An antibody Fv against the Pam3 gp18 plug domain

The starting design is an Fv that sits on its target, a cyanophage baseplate Pam3 plug gp18 domain-containing protein, through the CDRs of its heavy chain (HC). The light chain (LC) makes no steady contact. Nothing here was made or assayed; structures and binding effects alike are computed.

Target: MIEIPVIDAPDQELSVVLSDRRCTFRLRYNQTSDRWAFDLALDDQPVLCGRRIVVGRDLFEGLGLGLGILFALGGDDPGRDAFTTGSVRLYHAGLADVAVLSP

Starting design: VH: EVQLVESGGGLVQPGGSLRLSCAASGFNINNYPMHWVRQAPGKGLEWVAYILLVGSLTSYADSVKGRFTISADTSKNTAYLQMNSLRAEDTAVYYCARETIRPRKPKPKPKTFDFAYWGQGTLVTVSS VL: DIQMTQSPSSLSASVGDRVTITCRASQSIDDNLAWYQQKPGKAPKLLIYSADDLESGVPSRFSGSRSGTDFTLTISSLQPEDFATYYCQQSDTLPLTFGQGTKVEIK

The two are predicted to dock like this:
């Protein structure tokens, strides 16, 4: 499992290779809700816009991407500083991780 | 305040079954990975099992695979360890532990597994 | 599986002594090592994480260091409450593994 490195910026874009696919995340903080959301492009094709980042849920659910799971760990849904203080951490478990960890 | 309270330990015959409970308070078990760690009398610590409720991900030590099952009930905020086909070498104090979430280090790193929060333990004795 | 070889298995020391306990990993684990203290009848208590980071509330006389796959716990001036068993744990990879323990006793 790897950590997705969220930086101290309220609007950011990062690219990472997950299961040999180029994934581009746009992470945006919403001042009104005090919450983060992300957009996802897969091989430069938009597949998701504006999914709120919450704890305790697979953030890839319903997309059928075959990339494993994306999840946030922490005590509450992330506010503005949660990723930089480390009170919430964003992780990816790839297909190899899921296969080893499944019952 | 984070608390973990194990229960369900006792005396059981070889080949028997037992279910341990780990009641959590001060946090939601859906948000943190949970572990079981055991210690045989007079011996060291041995990691037993892991659960991450997101995606229903579990892992087991080879010594318990196929015999033990870790699970959780989020409505009761409780983790469980179902122990079947018990053997004398399973005799131990069983602890539940929660992973620690910490400030990110400057460089990217794989996820790590250390425990600031432990229960008091529950004793399982497997003896004829 | 990553083996953790801890030494010594026991030691005797006096209050005020500098105590050093070592732990070797069988393969690279980066700095992903934790140290625990355990007293009889109690759960382990986390002292050090990430090889050299002090857990909140742990006295500053405890410190950790790393050289490659060799890790060291140091107690700079042993106190009466430090007589316990100490364990290292690799926190890098499942299955998690512990050292065999080091019992620190009064001389």
């Amino acid at each position: 499992m790897i950590e997705i490195p969220v930086i101290d910026a309220p609007d950011q874009e990062l690219s990472v290779v997950l299961s040999d696919r180029r994934c581009t995340f746009r992470l945006r903080y919403n001042q009104t809700s005090d919450r983060w959301a992300f957009d996802l492009a897969l091989d430069d094709q938009p597949v998701l816009c504006g999914r709120r980042i919450v704890v305790g849920r697979d953030l890839f659910e319903g997309l059928g991407l075959g990339l494993g799971i994306l999840f946030a760990l922490g005590g509450d849904d992330p506010g503005r500083d949660a990723f930089t203080t480390g009170s919430v951490r964003l992780y990816h478990a790839g297909l190899a991780d899921v296969a080893v960890l499944s019952p | 305040e984070v608390q973990l309270v194990e229960s369900g330990g006792g005396l059981v015959q070889p080949g028997g079954s037992l279910r341990l409970s780990c009641a959590a308070s001060g946090f939601n078990i859906n948000n943190y990975p949970m572990h079981w760690v055991r210690q045989a009398p007079g011996k060291g610590l041995e990691w037993v099992a892991y659960i991450l409720l997101v995606g229903s991900l579990t892992s087991y030590a080879d010594s318990v695979k196929g015999r033990f099952t870790i699970s959780a009930d989020t409505s009761k905020n409780t983790a469980y360890l179902q122990m079947n086909s018990l053997r004398a070498e399973d005799t131990a104090v069983y602890y539940c532990a929660r992973e620690t979430i910490r400030p990110r280090k400057p460089k990217p790193k794989p996820k790590t597994f250390d425990f600031a929060y432990w229960g008091q333990g529950t004793l399982v004795t497997v003896s004829s | 599986d990553i083996q953790m070889t801890q030494s010594p298995s026991s030691l005797s020391a006096s209050v005020g002594d500098r105590v050093t306990i070592t732990c070797r990993a069988s393969q690279s684990i980066d700095d992903n090592l934790a140290w625990y203290q355990q007293k009889p009848g109690k759960a382990p208590k986390l002292l050090i994480y990430s090889a050299d980071d002090l857990e909140s509330g742990v006295p500053s006389r405890f410190s950790g260091s790393r050289s490659g796959t060799d890790f060291t716990l140091t107690i700079s001036s042993l106190q009466p409450e430090d007589f316990a068993t100490y364990y290292c744990q690799q926190s890098d990879t499942l299955p998690l593994t512990f050292g065999q323990g080091t019992k620190v006793e009064i001389k």

Numbering runs sequentially along each chain. CDR-H1 lies against target V55, G56 and L73 to G75. CDR-H2 covers a largely hydrophobic patch that includes target I69, F71 and L101. The long, basic CDR-H3 reaches target T85, R89 and Y91 and pairs its backbone with target M1.

1. The first variant is HC N31A/I101G, where N31 touches target V55 and I101 rests on target L73. Against the starting design, it is predicted to be a far poorer binder. No reliable pose emerges. Trimming both side chains may remove too much support from this interface, though their effects cannot be separated.

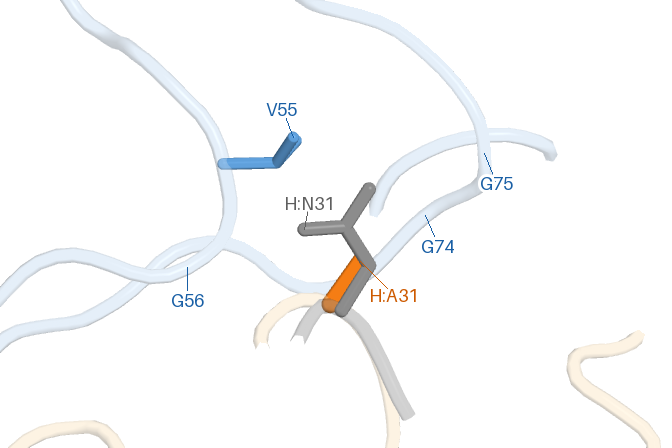
HC N31A near target V55, G56, G74 and G75, with the old side chain gray, the new one orange and the target blue. Throughout, dashed lines are the polar contacts of just the one model drawn; the text follows the consensus of the predictions, so the two can differ.

2. HC I101L/P103L replaces the residues touching target L73 and T85, respectively. Predicted binding is reduced, and the pose is uncertain. Both sites stay hydrophobic, so altered shape or the loss of proline's stiffness may be responsible.

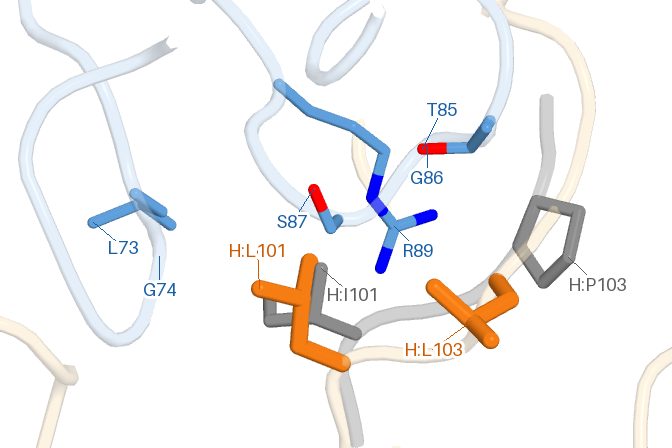
HC I101L/P103L near target L73, T85 and R89.

3. In HC V54L/R104D, the old valine nestles among target G56, R57, D58 and F71, and the arginine lies against target R89. This variant is expected to bind far more loosely, and it cannot be placed with confidence. Leucine may fit the valine's niche poorly, although the charge reversal could also matter.

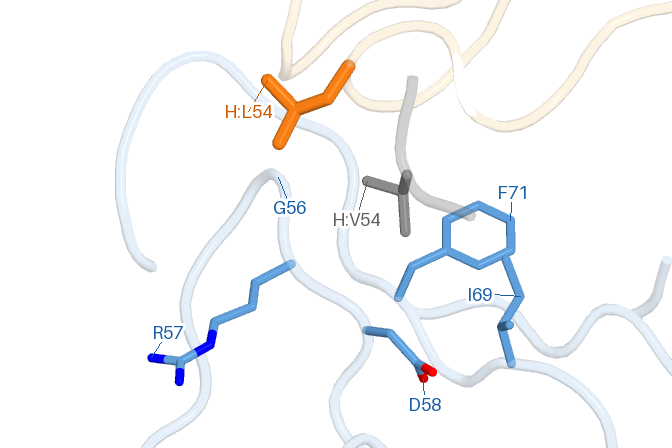
HC V54L, laid onto the earlier pose, among target G56, R57, D58 and F71.

4. HC N31A/K105S/P106G changes the asparagine on target V55 and two CDR-H3 residues with no steady partner. It is predicted to associate more readily and becomes the running best. HC A31 keeps target V55 and adds a backbone hydrogen bond with target G74, while HC N30 loses its bond to target G56. HC S105 and G106 make no lasting contact, so any contribution from them probably comes through loop conformation.

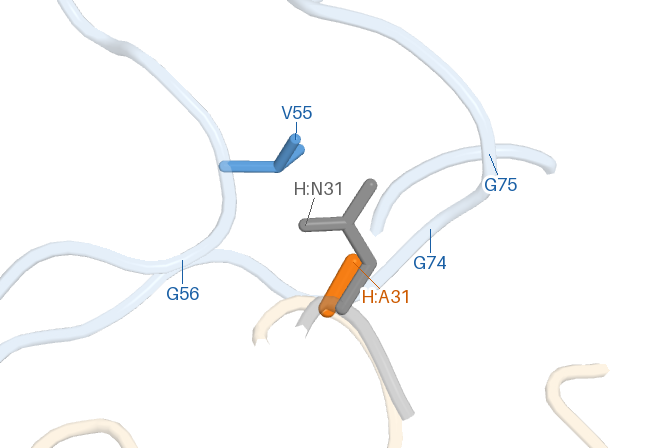
HC N31A beside target V55, G56, G74 and G75.

5. Next is HC L57I/S59R/K109L. L57 lies on target V98 and L101, while S59 and K109 just graze target L101 and E3, respectively. Against the running best, the prediction is a much poorer binder. With no trustworthy pose, contacts cannot tell us whether branching, bulk or charge is responsible.

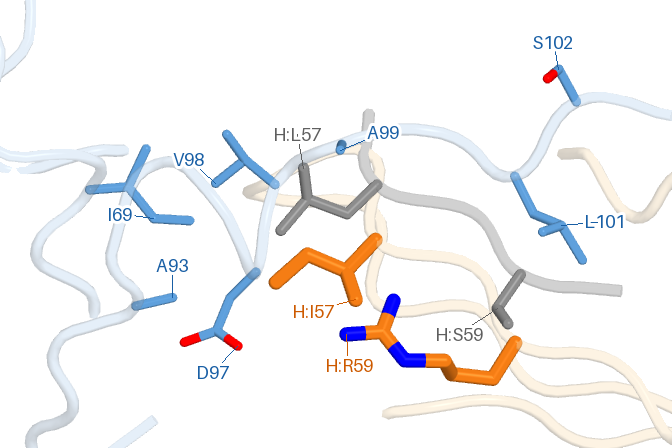
HC L57I/S59R near target I69, V98, L101 and S102.

6. HC L57R/I101P changes that same leucine and the isoleucine now touching target L73 and R89. Computed binding falls sharply, leaving no settled pose. Arginine would bring charge to a greasy patch, and proline could distort CDR-H3.

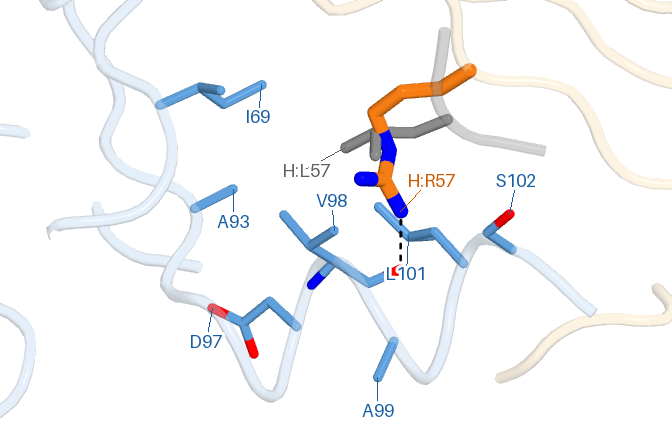
HC L57R near target I69, V98 and L101.

7. HC L57K/P108I/K111P replaces the leucine again, the proline on target P5, and the lysine that pairs with target M1 and touches target Y91. Binding is expected to be far looser, and the placement is unreliable. Proline has no amide hydrogen and might disrupt the backbone pairing, while lysine seems a poor match for the leucine's hydrophobic partners.

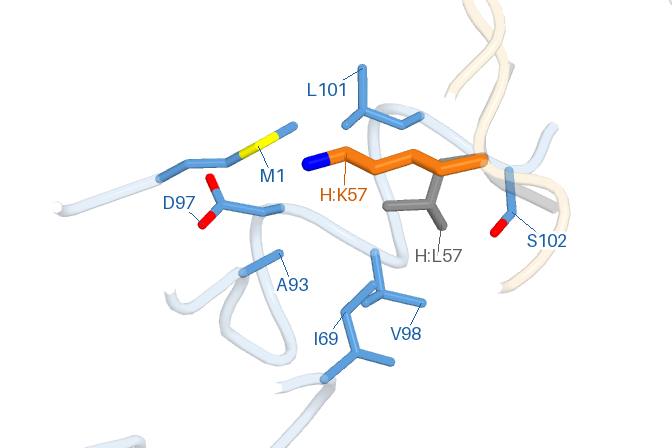
HC L57K, superposed on the earlier pose, near target I69, V98 and L101.

8. HC P33T/P108G removes the prolines resting on target L73 and P5. The variant is predicted to associate about as readily as the running best and is not kept. HC T33 has no steady contact, G108 only skims the target, and CDR-H2 loses contacts with target L101. HC P103 settles on target T85, which may partly compensate.

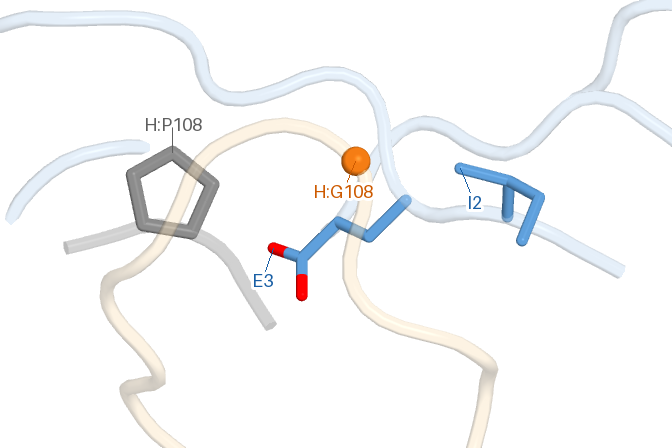
HC P108G near target I2 and E3, with the old binder laid onto the new pose.

9. In HC Y32N/K111M, the tyrosine covers target G74 and G75, hydrogen bonding to the latter, and the lysine engages target M1 and Y91. The modelled binder is essentially unchanged in strength, so the running best stands. HC N32 merely brushes target G74. HC M111 loses the backbone bond but lies against target M1, F71 and Y91, so hydrophobic contact may offset the lost hydrogen bonds.

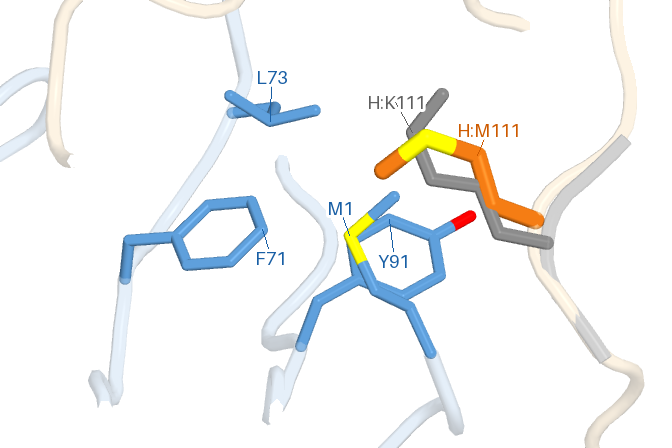
HC K111M among target M1, F71, L73 and Y91.

10. HC R104N/K107I comes next. R104 now forms a salt bridge with target E3, touches target P5 and bonds to the target V6 backbone; K107 has no steady partner. Predicted binding is enhanced, and both swaps are carried forward. HC N104 bonds to the backbones of target V6 and F83, I107 grazes target E3 and P5, and HC P103 gains target T85 and G86. A short amide seems well suited to this exposed backbone, though the swaps are not tested separately.

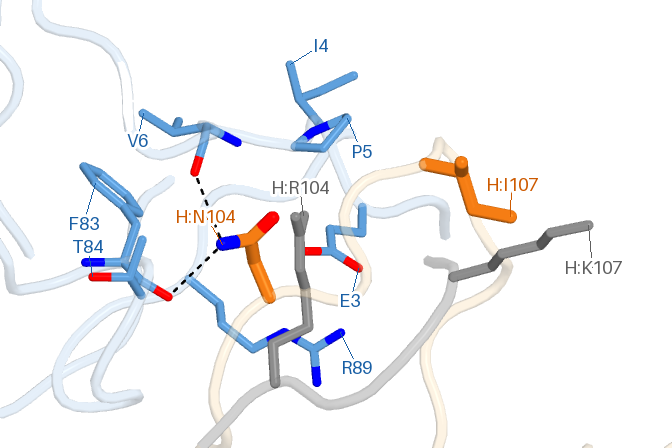
HC R104N/K107I near target E3, P5, V6 and F83.

11. HC V54A/R102M/F113M alters the valine beside target F71, an arginine lightly touching target G86 and R89, and a phenylalanine on target M1. This is expected to be far looser than the running best. No dependable pose results. Alanine may underfill the valine's niche, but any of the swaps could contribute.

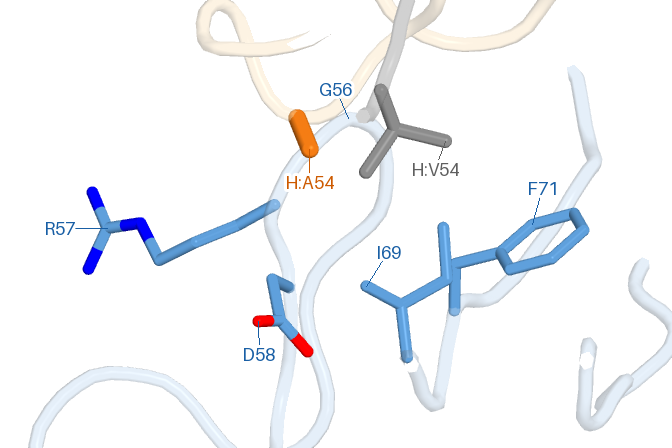
HC V54A among target G56, R57, D58 and F71.

12. HC V54L/R102I revisits that valine and arginine, with the same partners. The variant is predicted to associate much less readily, again without a clear pose. Every variant replacing HC V54 has fared badly, which suggests a close steric fit, although none changes it alone.

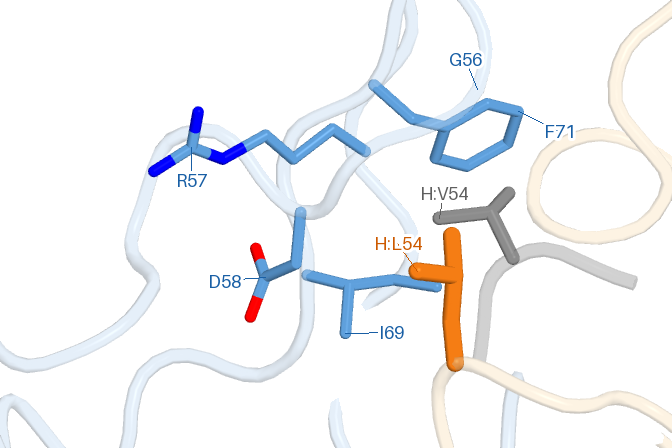
HC V54L among target G56, R57, D58 and F71.

13. In HC Y50E/S105K/I107K, the tyrosine touches target L101, the serine now hydrogen bonds to target E3, and the isoleucine grazes target E3 and P5. The prediction is a poorer binder than the running best. HC E50 and K105 hold no steady contacts, and HC N104 loses its bond to target V6. The lost hydrogen bonds, or a carboxylate near hydrophobic surface, could explain the drop.

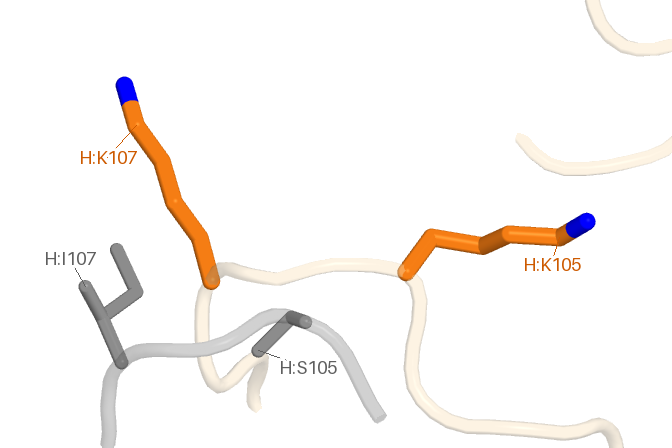
HC S105K/I107K, with the old binder laid onto the new pose and no target residue close enough to draw.

14. HC Y32K/S59A replaces the tyrosine over target G74 and G75 and the serine skimming target L101. Computed binding is greatly reduced. HC K32 retains only target G74, A59 sits much as serine did, and HC I101 leaves target L73, V88 and R89. Since asparagine was tolerated at HC 32, the trouble may be positive charge near target R89 more than the missing ring.

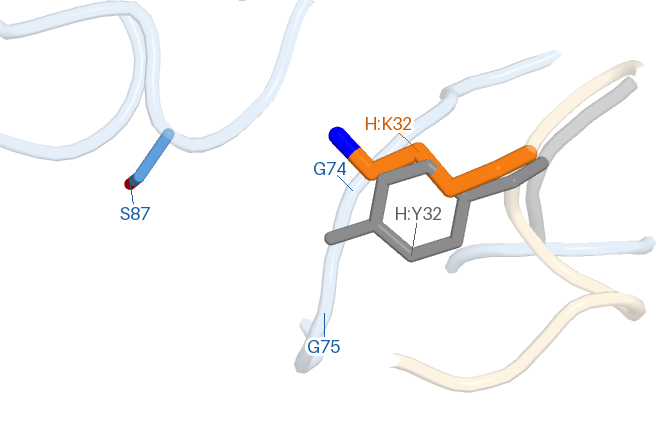
HC Y32K near target G74, G75 and S87.

15. HC I101G/K109R changes the isoleucine on target L73, V88 and R89 and the lysine whose backbone now pairs with target E3. Binding is expected to be tighter, and this becomes the running best. HC R109 keeps the pairing, while G101 scarcely reaches target R89. CDR-H1 shifts: HC N28 meets target G75, and the HC A31 backbone trades its bond to target G74 for one to target R89. Glycine may make room for this. It also accompanied A31 in the much poorer first variant, so its effect probably depends on the rest of CDR-H3.

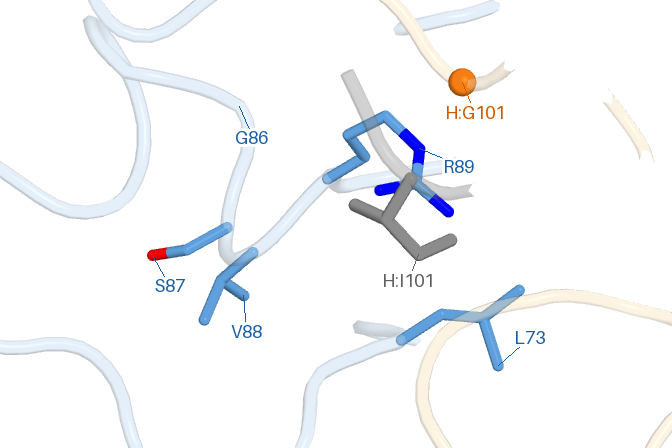
HC I101G near target L73, V88 and R89.

16. HC P103W/G106W replaces the proline on target T85 and the glycine brushing target P5 and I7. The variant is predicted to associate far less readily and has no convincing pose. Two indole rings may be more than this closely fitted stretch of loop can accommodate.

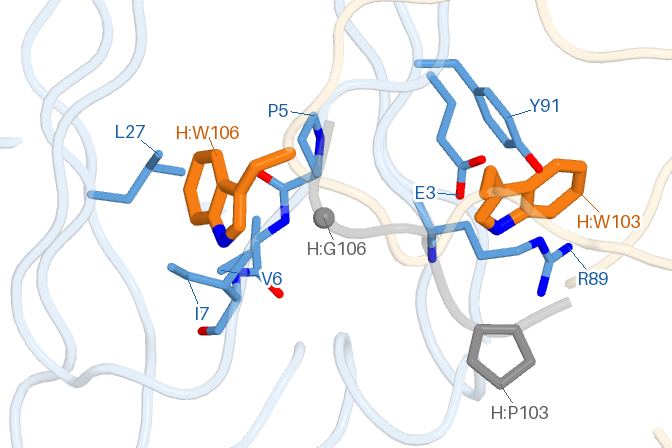
HC P103W/G106W, laid onto the earlier pose, near target P5, V6, I7 and R89.

17. In HC P33V/L52I/P103V, the old residues touch target L73, target F71 and L73, and target T85, respectively. The prediction is a binder of about equal strength, and the swaps are not kept. HC V33 eases off target L73, I52 adds target M1, and V103 holds target T85. A new salt bridge from HC E99 to target R89 may balance the lost backbone bond between HC T58 and target S102.

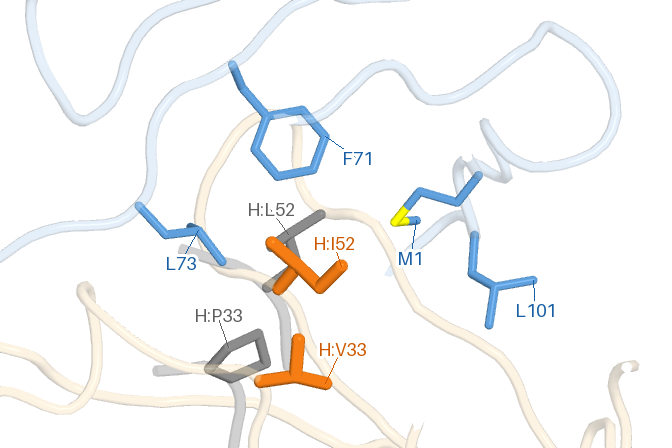
HC L52I/P33V near target M1, F71, L73 and L101.

The best design overall is variant 15, which carries HC N31A/I101G/R104N/K105S/P106G/K107I/K109R with LC unchanged. It is predicted to bind far better than the start, and its interface is modelled with confidence.

Final design: VH: EVQLVESGGGLVQPGGSLRLSCAASGFNINAYPMHWVRQAPGKGLEWVAYILLVGSLTSYADSVKGRFTISADTSKNTAYLQMNSLRAEDTAVYYCARETGRPNSGIPRPKTFDFAYWGQGTLVTVSS VL: DIQMTQSPSSLSASVGDRVTITCRASQSIDDNLAWYQQKPGKAPKLLIYSADDLESGVPSRFSGSRSGTDFTLTISSLQPEDFATYYCQQSDTLPLTFGQGTKVEIK

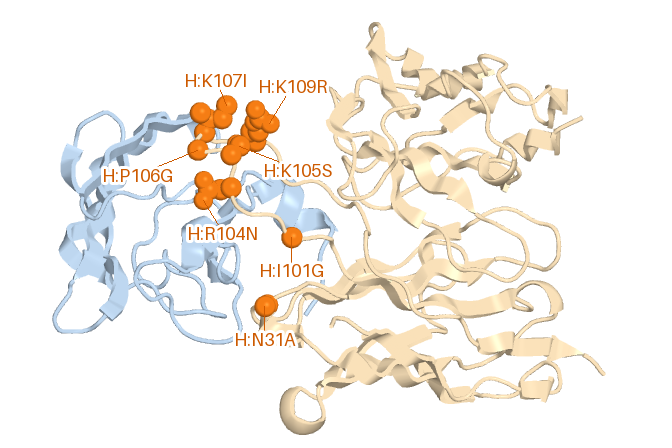
The final complex, with the target pale blue, the binder pale orange and the side chains that differ from the start as orange spheres.

The predictions favor a binder that combines hydrophobic contact with hydrogen bonds to the target's backbone. In CDR-H2, they favor an aliphatic residue at HC 52 and valine at 54 against target F71, with HC Y50 and L57 on target L101. In CDR-H3, they favor a compact nonpolar residue at HC 103 on target T85, asparagine at 104 bridging target V6 and F83, and backbone pairing from HC 109 and 111 to target E3 and M1, although methionine is tolerated at 111 without that bond. Small residues suit HC 31, 105 and 106, and also 101 once the loop has been remodelled.

They argue against resizing HC V54, placing charge at HC 32, 50 or 57, adding large aromatics at 103 and 106, or putting proline at 101 or 111. Every variant combines swaps, so each of these preferences remains an inference.